The surface covered by this binder is mostly helical, a patch of small and hydrophobic side chains interspersed with charged ones and edged by loops. It belongs to the probable methylthioribulose-1-phosphate dehydratase of Leishmania infantum. Nothing here was measured in an experiment: structures and binding effects alike are computational predictions.

Target sequence: MSDIFPESHPEHPLNLIPELCRKFYDLGWATGTGGGISIKMGENYYIAPSGVQKERIMPNEIFVLNASQDVVEEPRTEKQLKISECTPLFFNAYRLRGAGACLHTHSANCVLISLLCDREFRISHIEMIKGIINNETKKALGFRDTLVVPIIENTDFEKDLTASMAECMVRYPESCAVLVRRHGMYVWSDTWQKAKGAVECIDYLMGLAIRMRTLGLEWEPKGAK

Starting minibinder, 63 residues: SLNFDFSGNDLTEKDIELFQKVADRLAKRYKDDKEELFEQLIRAKKSFGKKISDEEIKKQIDQ

This is the structural model for those sequences.
């Protein structure tokens, strides 16, 4: 359930999206104008502009859309801005999951994991897994559960990626995330807090998995104790 | 390929197209395993809530 805030409140998406974009930039998830954040509040869908330095986005540079993806409020700036090209992908999460937020990271861990795995990234028996929610049951994963993040192929055109993400989401109703091979990851949840927690936990697990592979350690222990 | 009847369902044309595309891919992958195809289609329909019935899935697999 998403709360409704006045525009002056720090958690209003006009203020929150710039803050989160700066955090993503500091983590290396939004460098080079990559990555993105969308948050829903009430009947409004808030989306950052495309092709901008994510760490410099201001509240007056955010687009407001309705459920049909129509821009209902242009940015309150003289700049000639264009909406994020990730918009259709964010709306997959809104339409197919009733999400409150969808986050897109270009973390290098996504690229490496997508090269180490075929169709799915799978890991279990790591405490951080408990920070991720099974989207079907709405319950946190347990220590012994297997996190499964499906991987789709990157595409030259956004419309093809949008379609393959939607197909993937339909095939994986329990997942809160999708990896895009050699590209990044989209993560969604009922609230921005849960989505942020999920992206942090999954990224931690991917970084750990890369190191574990280097050490010859299994991501899914057999006959686990 | 599977031929679902969505008349009377509250599904958009876009949602119908999406589910049909996924169903066609699943039917090809599991063409010799009707039990697994059923399970996979049941998983896939969950994204559309109760708008796609288990009975319609079963009907199309049995044809």
């Amino acid at each position: 359930m998403s709360d409704i805030f006045p525009e002056s409140h720090p958690e209003h998406p006009l203020n929150l999206i710039p803050e989160l974009c700066r955090k993503f930039y500091d983590l290396g998830w939004a460098t080079g104008t990559g990555g993105g954040i969308s948050i829903k509040m009430g009947e409004n869908y808030y989306i950052a502009p495309s092709g901008v330095q994510k760490e410099r986005i201001m509240p007056n540079e955010i687009f407001v859309l309705n459920a049909s993806q129509d821009v209902v409020e242009e940015p309150r700036t003289e700049k000639q801005l264009k909406i994020s090209e990730c918009t259709p992908l964010f709306f997959n999460a809104y339409r197919l999951r009733g999400a409150g937020a969808c986050l897109h990271t270009h973390s290098a861990n996504c690229v490496l994991i997508s090269l180490l795995c075929d169709r799915e990234f799978r890991i279990s028996h790591i405490e951080m897994i408990k920070g991720i929610i099974n989207n079907e049951t709405k319950k946190a994963l347990g220590f012994r559960d297997t996190l499964v993040v499906p991987i789709i192929e990157n595409t030259d055109f956004e419309k093809d990626l949008t379609a393959s993400m939607a197909e993937c989401m339909v095939r994986y109703p329990e997942s809160c995330a999708v990896l895009v091979r050699r590209h990044g990851m989209y993560v969604w949840s009922d609230t921005w807090q849960k989505a942020k927690g999920a992206v942090e936990c999954i990224d931690y697990l991917m970084g750990l998995a890369i190191r574990m592979r280097t050490l010859g350690l299994e991501w899914e222990p057999k006959g686990a104790k | 390929s599977l031929n679902f009847d969505f008349s009377g369902n509250d599904l958009t044309e876009k949602d119908i197209e999406l589910f049909q595309k996924v169903a066609d891919r699943l039917a090809k992958r599991y063409k010799d395993d009707k039990e697994e195809l059923f399970e996979q289609l049941i998983r896939a329909k969950k994204s559309f809530g109760k708008k796609i019935s288990d009975e319609e899935i079963k009907k199309q697999i049995d044809q």

Each mutant was made from the best design so far, called the template, and compared with it. All residues numbered above 63 belong to the target, and the others mentioned belong to the binder.

As far as predicted binding went, serine 47 to methionine was highly beneficial. In the binder's second helix, Ser47 had hydrogen-bonded to the target's Arg97 and touched Val170. Met47 lay against Arg97, Met169 and Val170, suggesting that a long, flexible, nonpolar side chain suited this spot better than a short polar one. The binder also shifted, its Leu18 leaving Leu96, Glu167 and Val170 for Thr162 and Ala163. This mutant became the template.

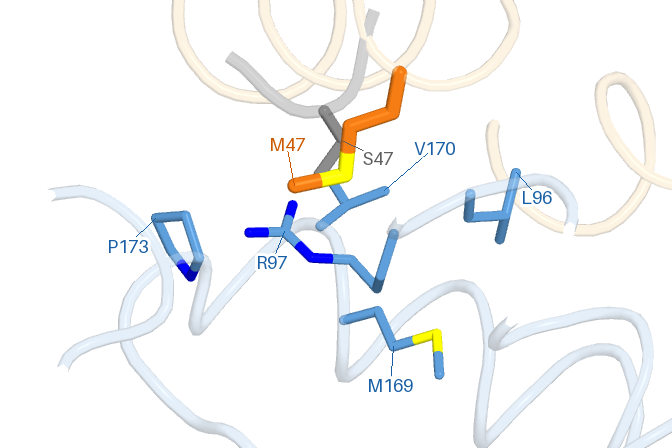
Serine 47 to methionine, with the old side chain in gray, the new one in orange, and target residues including Arg97, Met169 and Val170 in blue. Only one of the repeated predictions is pictured each time, with dashes for its possible hydrogen bonds; the description keeps to bonds found in a majority of the models.

Scoring lysine 21 to glutamate together with methionine 47 to serine suggested much poorer binding. Lys21, in the first helix, had rested on the target's Ala163, but the mutant could not be placed reliably, so its contacts were unknown. Giving up the methionine was a likely cause, although the charge reversal may also have contributed.

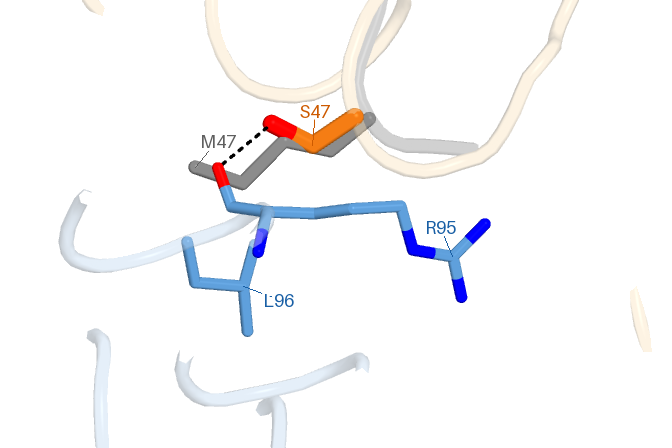
Methionine 47 to serine near the target's Arg95 and Leu96, with the old binder overlaid on the new pose.

The next mutant combined lysine 14 to arginine, aspartate 15 to glutamate, lysine 21 to glutamine and lysine 50 to valine: predicted binding went up. In the first helix, Lys14 had only grazed the target's Ser68 and Gln69, whereas Arg14 hydrogen-bonded to the Ser68 backbone and leaned on Gln69. Glu15 kept the aspartate's salt bridge to Arg95 and added packing against it. Gln21 stayed on Ala163, and loop position 50 had no lasting contact either way. The longer reach at 14 and 15 plausibly helped, but no mutation was tested alone. All four were carried forward.

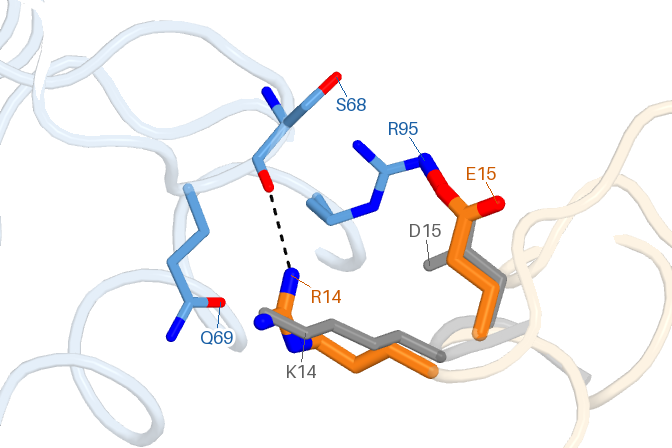
Lysine 14 to arginine and aspartate 15 to glutamate, with the target's Ser68, Gln69 and Arg95.

The computed outcome of arginine 25 to serine with phenylalanine 48 to isoleucine was a slight loss of binding. From the first helix, Arg25 had stretched along the target's Ala163, Ser164 and Glu167 and hydrogen-bonded to the Asp160 backbone. Serine reached only Glu167, though with a hydrogen bond. Ile48, in the second helix, touched Leu96 as phenylalanine had. Either smaller side chain could have cost a little packing, and neither was kept.

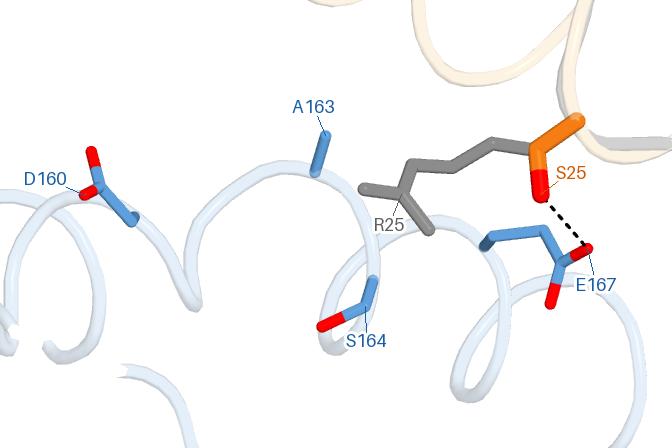
Arginine 25 to serine, with the target's Asp160, Ala163, Ser164 and Glu167.

The binder was then changed by arginine 25 to leucine and arginine 29 to glutamine, and what followed was a severe impairment of modelled binding. Arg29, one turn beyond Arg25, had formed a salt bridge with the target's Glu167 and lain against Arg171 despite their like charges. The mutant sat differently, with Leu25 on Asn92, Arg95 and Leu96, and Gln29 hydrogen-bonding to Asn92, Arg95 and the Pro88 backbone. The two arginines may have helped hold the template's orientation around Glu167.

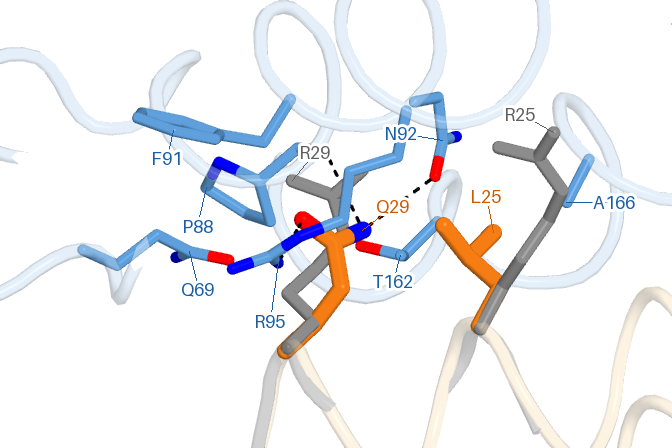
Arginine 25 to leucine and arginine 29 to glutamine near the target's Pro88, Phe91, Asn92 and Arg95, with the old binder overlaid on the new pose.

As a variant of the template, arginine 29 to tryptophan plus alanine 44 to isoleucine was predicted to be a far weaker binder. No dependable binding position emerged. Tryptophan could not replace the salt bridge to the target's Glu167, and isoleucine may have been too bulky where Ala44, in the second helix, had met Val170. The two effects could not be separated.

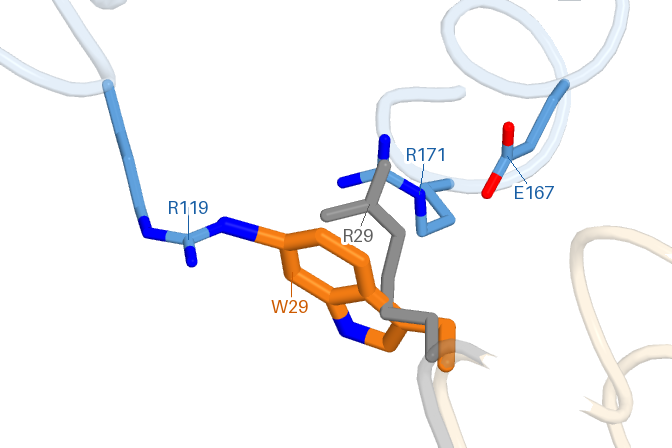
Arginine 29 to tryptophan, with the target's Arg119, Glu167 and Arg171.

For expected binding, glutamate 15 to leucine with arginine 25 to glutamine was roughly neutral. Leu15 lost the salt bridge and only brushed the target's Arg95, while Gln25 kept Ala163 and Glu167 but let go of Asp160 and Ser164. A new salt bridge between the binder's Glu17 and the target's Lys159 may have compensated. The template stayed as it was.

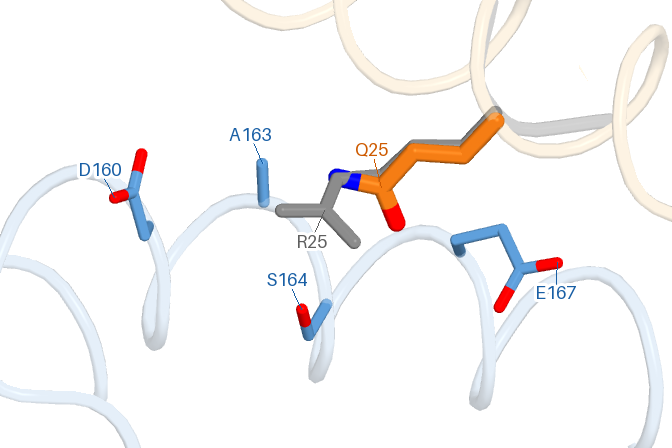
Arginine 25 to glutamine, with the target's Asp160, Ala163, Ser164 and Glu167.

The calculation for glutamate 17 to arginine suggested much poorer binding. Neither side chain at this first-helix position held a steady contact with the target, and the scattered changes elsewhere did not explain so large a drop. Repulsion from the target's Lys159, which paired with Glu17 in the previous mutant, was one possibility.

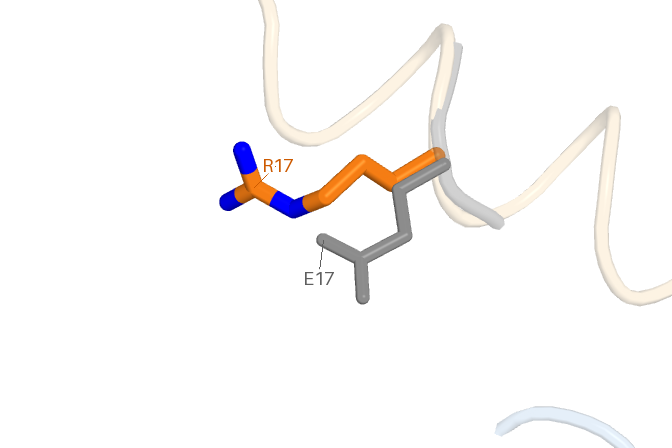
Glutamate 17 to arginine, with no target residue close enough to be drawn.

Another mutant combined arginine 14 to leucine, valine 22 to asparagine, arginine 25 to tyrosine and tyrosine 30 to glutamate: predicted binding went down sharply. Its placement on the target was uncertain. In the template, Val22 had sat against the target's Ala166 and Glu167, Tyr30 had rested on Arg171, and both arginines had hydrogen-bonded to the target's backbone. Disturbing so much of the first helix at once probably left it too little grip.

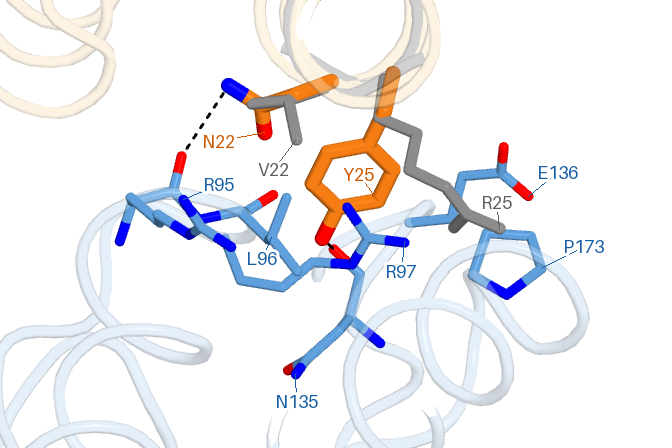
Arginine 25 to tyrosine and valine 22 to asparagine near the target's Arg95, Leu96, Arg97 and Glu136, with the old binder overlaid on the new pose.

The outcome of leucine 18 to valine was essentially no change in computed binding. Leu18, in the first helix, had covered the target's Thr162, Ala163 and Ala166, while the shorter valine reached only Thr162. That extra packing apparently counted for little. The template kept its leucine.

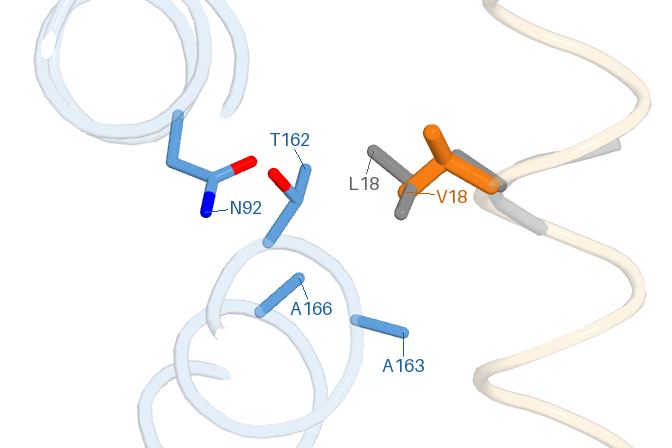
Leucine 18 to valine, with the target's Asn92, Thr162, Ala163 and Ala166.

Changing lysine 46 to arginine had no net effect on predicted binding. This second-helix lysine had paired with the target's Glu136 in the starting design, but had no lasting partner in the template. Arginine preserved the charge, found no partner either, and was not adopted.

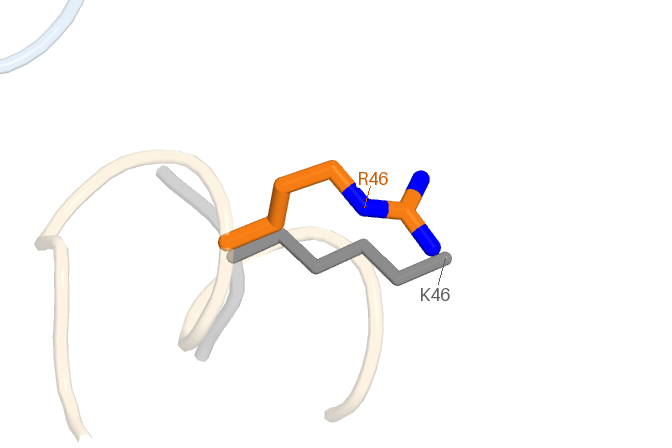
Lysine 46 to arginine, with no target residue near enough to be shown.

The mutant carrying leucine 18 to glutamine was modelled as about as effective a binder as the template. Gln18 traded leucine's nonpolar contacts for a hydrogen bond to the target's Arg95, while the binder's Glu15 switched from a salt bridge to a backbone hydrogen bond with that same arginine. Like the valine, this pointed to a tolerant position, and again the template stood.

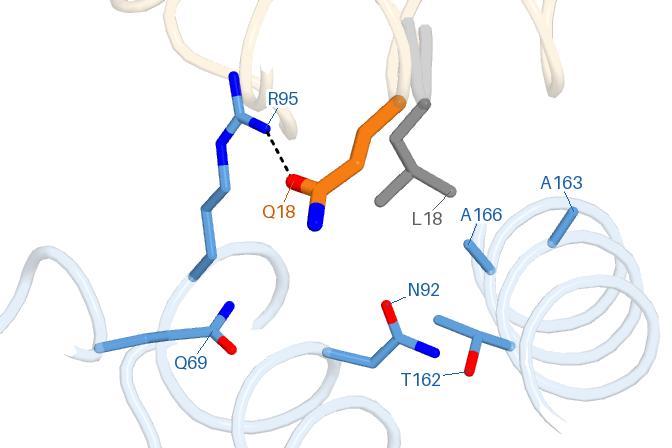
Leucine 18 to glutamine, with target residues including Arg95, Thr162, Ala163 and Ala166.

As far as predicted binding went, tyrosine 30 to glutamate on its own was probably detrimental. The ring had lain against the target's Arg171, but glutamate made no stable contact despite its complementary charge. The binder's Gln40 lost touch with Arg171 too. That arginine seemed better served here by a broad surface to lie on than by an acid, and tyrosine stayed.

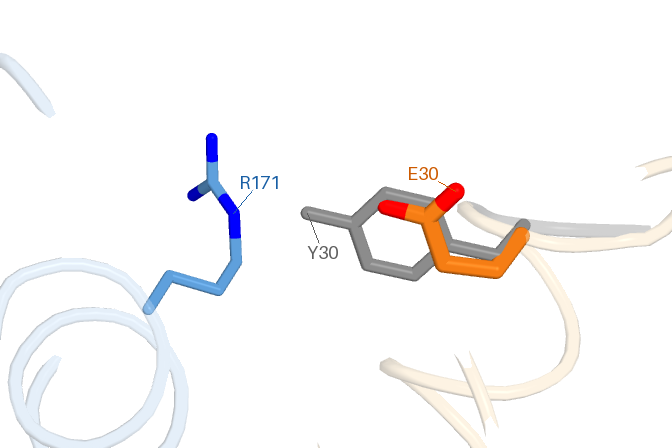
Tyrosine 30 to glutamate, with the target's Arg171.

Scoring glutamate 15 to tyrosine suggested roughly unchanged binding. Tyrosine gave up the salt bridge but still leaned on the target's Arg95. Together with the earlier leucine, this implied that position 15 did not require a negative charge. The mutation was not carried forward.

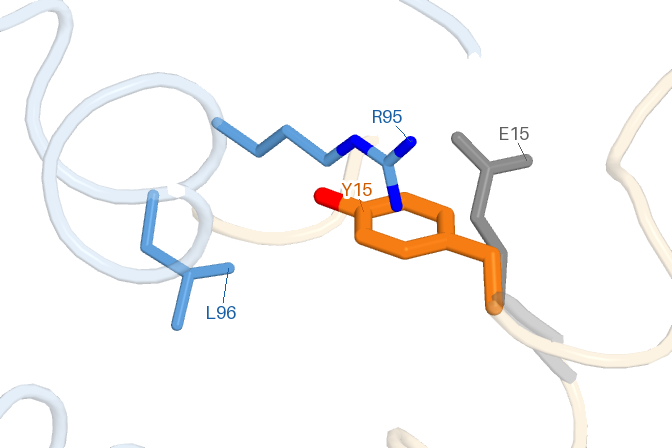
Glutamate 15 to tyrosine, with the target's Arg95 and Leu96.

Next came glutamate 39 to arginine with glutamine 40 to leucine, both in the second helix: predicted binding went up slightly. Position 39 had no persistent contact before or after. Gln40 had touched only the target's Arg171, whereas Leu40 also reached Val170. The added hydrophobic contact was a plausible source of the gain, though it was not isolated from the charge reversal. Both mutations entered the template.

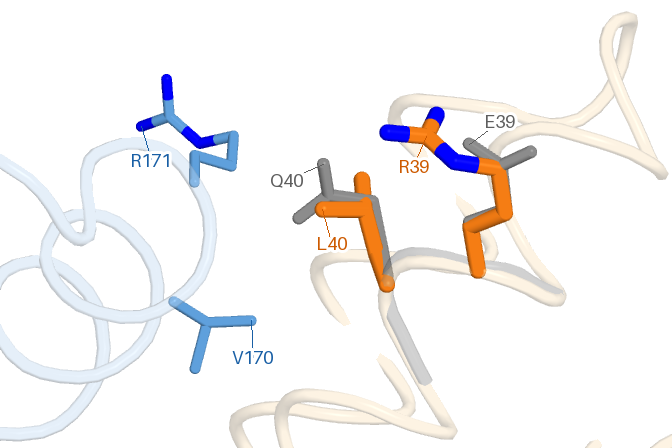
Glutamine 40 to leucine and glutamate 39 to arginine, with the target's Val170 and Arg171.

The modelled outcome of leucine 40 to isoleucine was no appreciable change in binding. Both isomers contacted the target's Val170 and Arg171, so the branching of the side chain seemed to matter little. Leucine was retained.

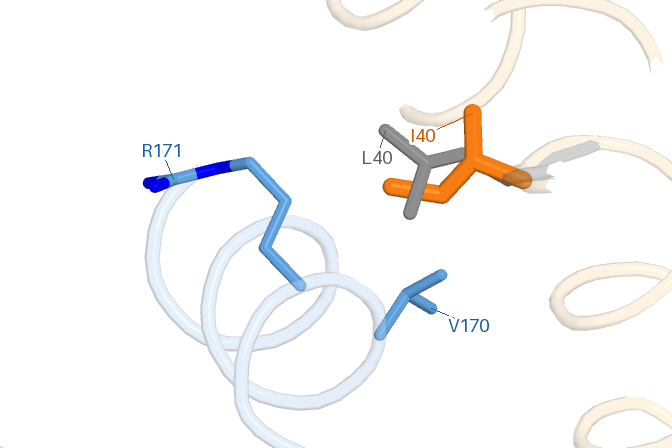
Leucine 40 to isoleucine, with the target's Val170 and Arg171.

The best design overall therefore carried Arg14, Glu15, Gln21, Arg39, Leu40, Met47 and Val50 in place of the starting residues. It was predicted to bind far better than the starting design, with a confidently modelled interface.

Final sequence: SLNFDFSGNDLTEREIELFQQVADRLAKRYKDDKEELFRLLIRAKKMFGVKISDEEIKKQIDQ

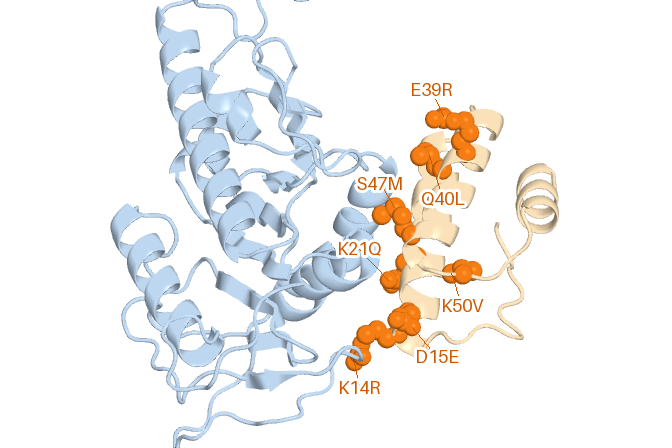
The final complex, with the target in pale blue, the binder in pale orange, and side chains that differ from the start as orange spheres.

The predictions favored a binder that brought nonpolar side chains to the area around the target's Val170. The clearest preference was for methionine at 47, spanning Leu96, Arg97, Met169 and Val170. Ala44 and Phe48 sat alongside it, and either leucine or isoleucine served at 40. On the first helix, the favored arrangement had Arg14 reaching the target's Ser68 backbone, Val22 against Ala166, Arg25 and Arg29 paired with Glu167, and Tyr30 lying on Arg171, although most of these were tested only in combination. Positions 15 and 18 were forgiving. The predictions argued against serine at 47, arginine at 17 and probably glutamate at 30, and for caution with Arg29, since both double mutants that replaced it fared far worse.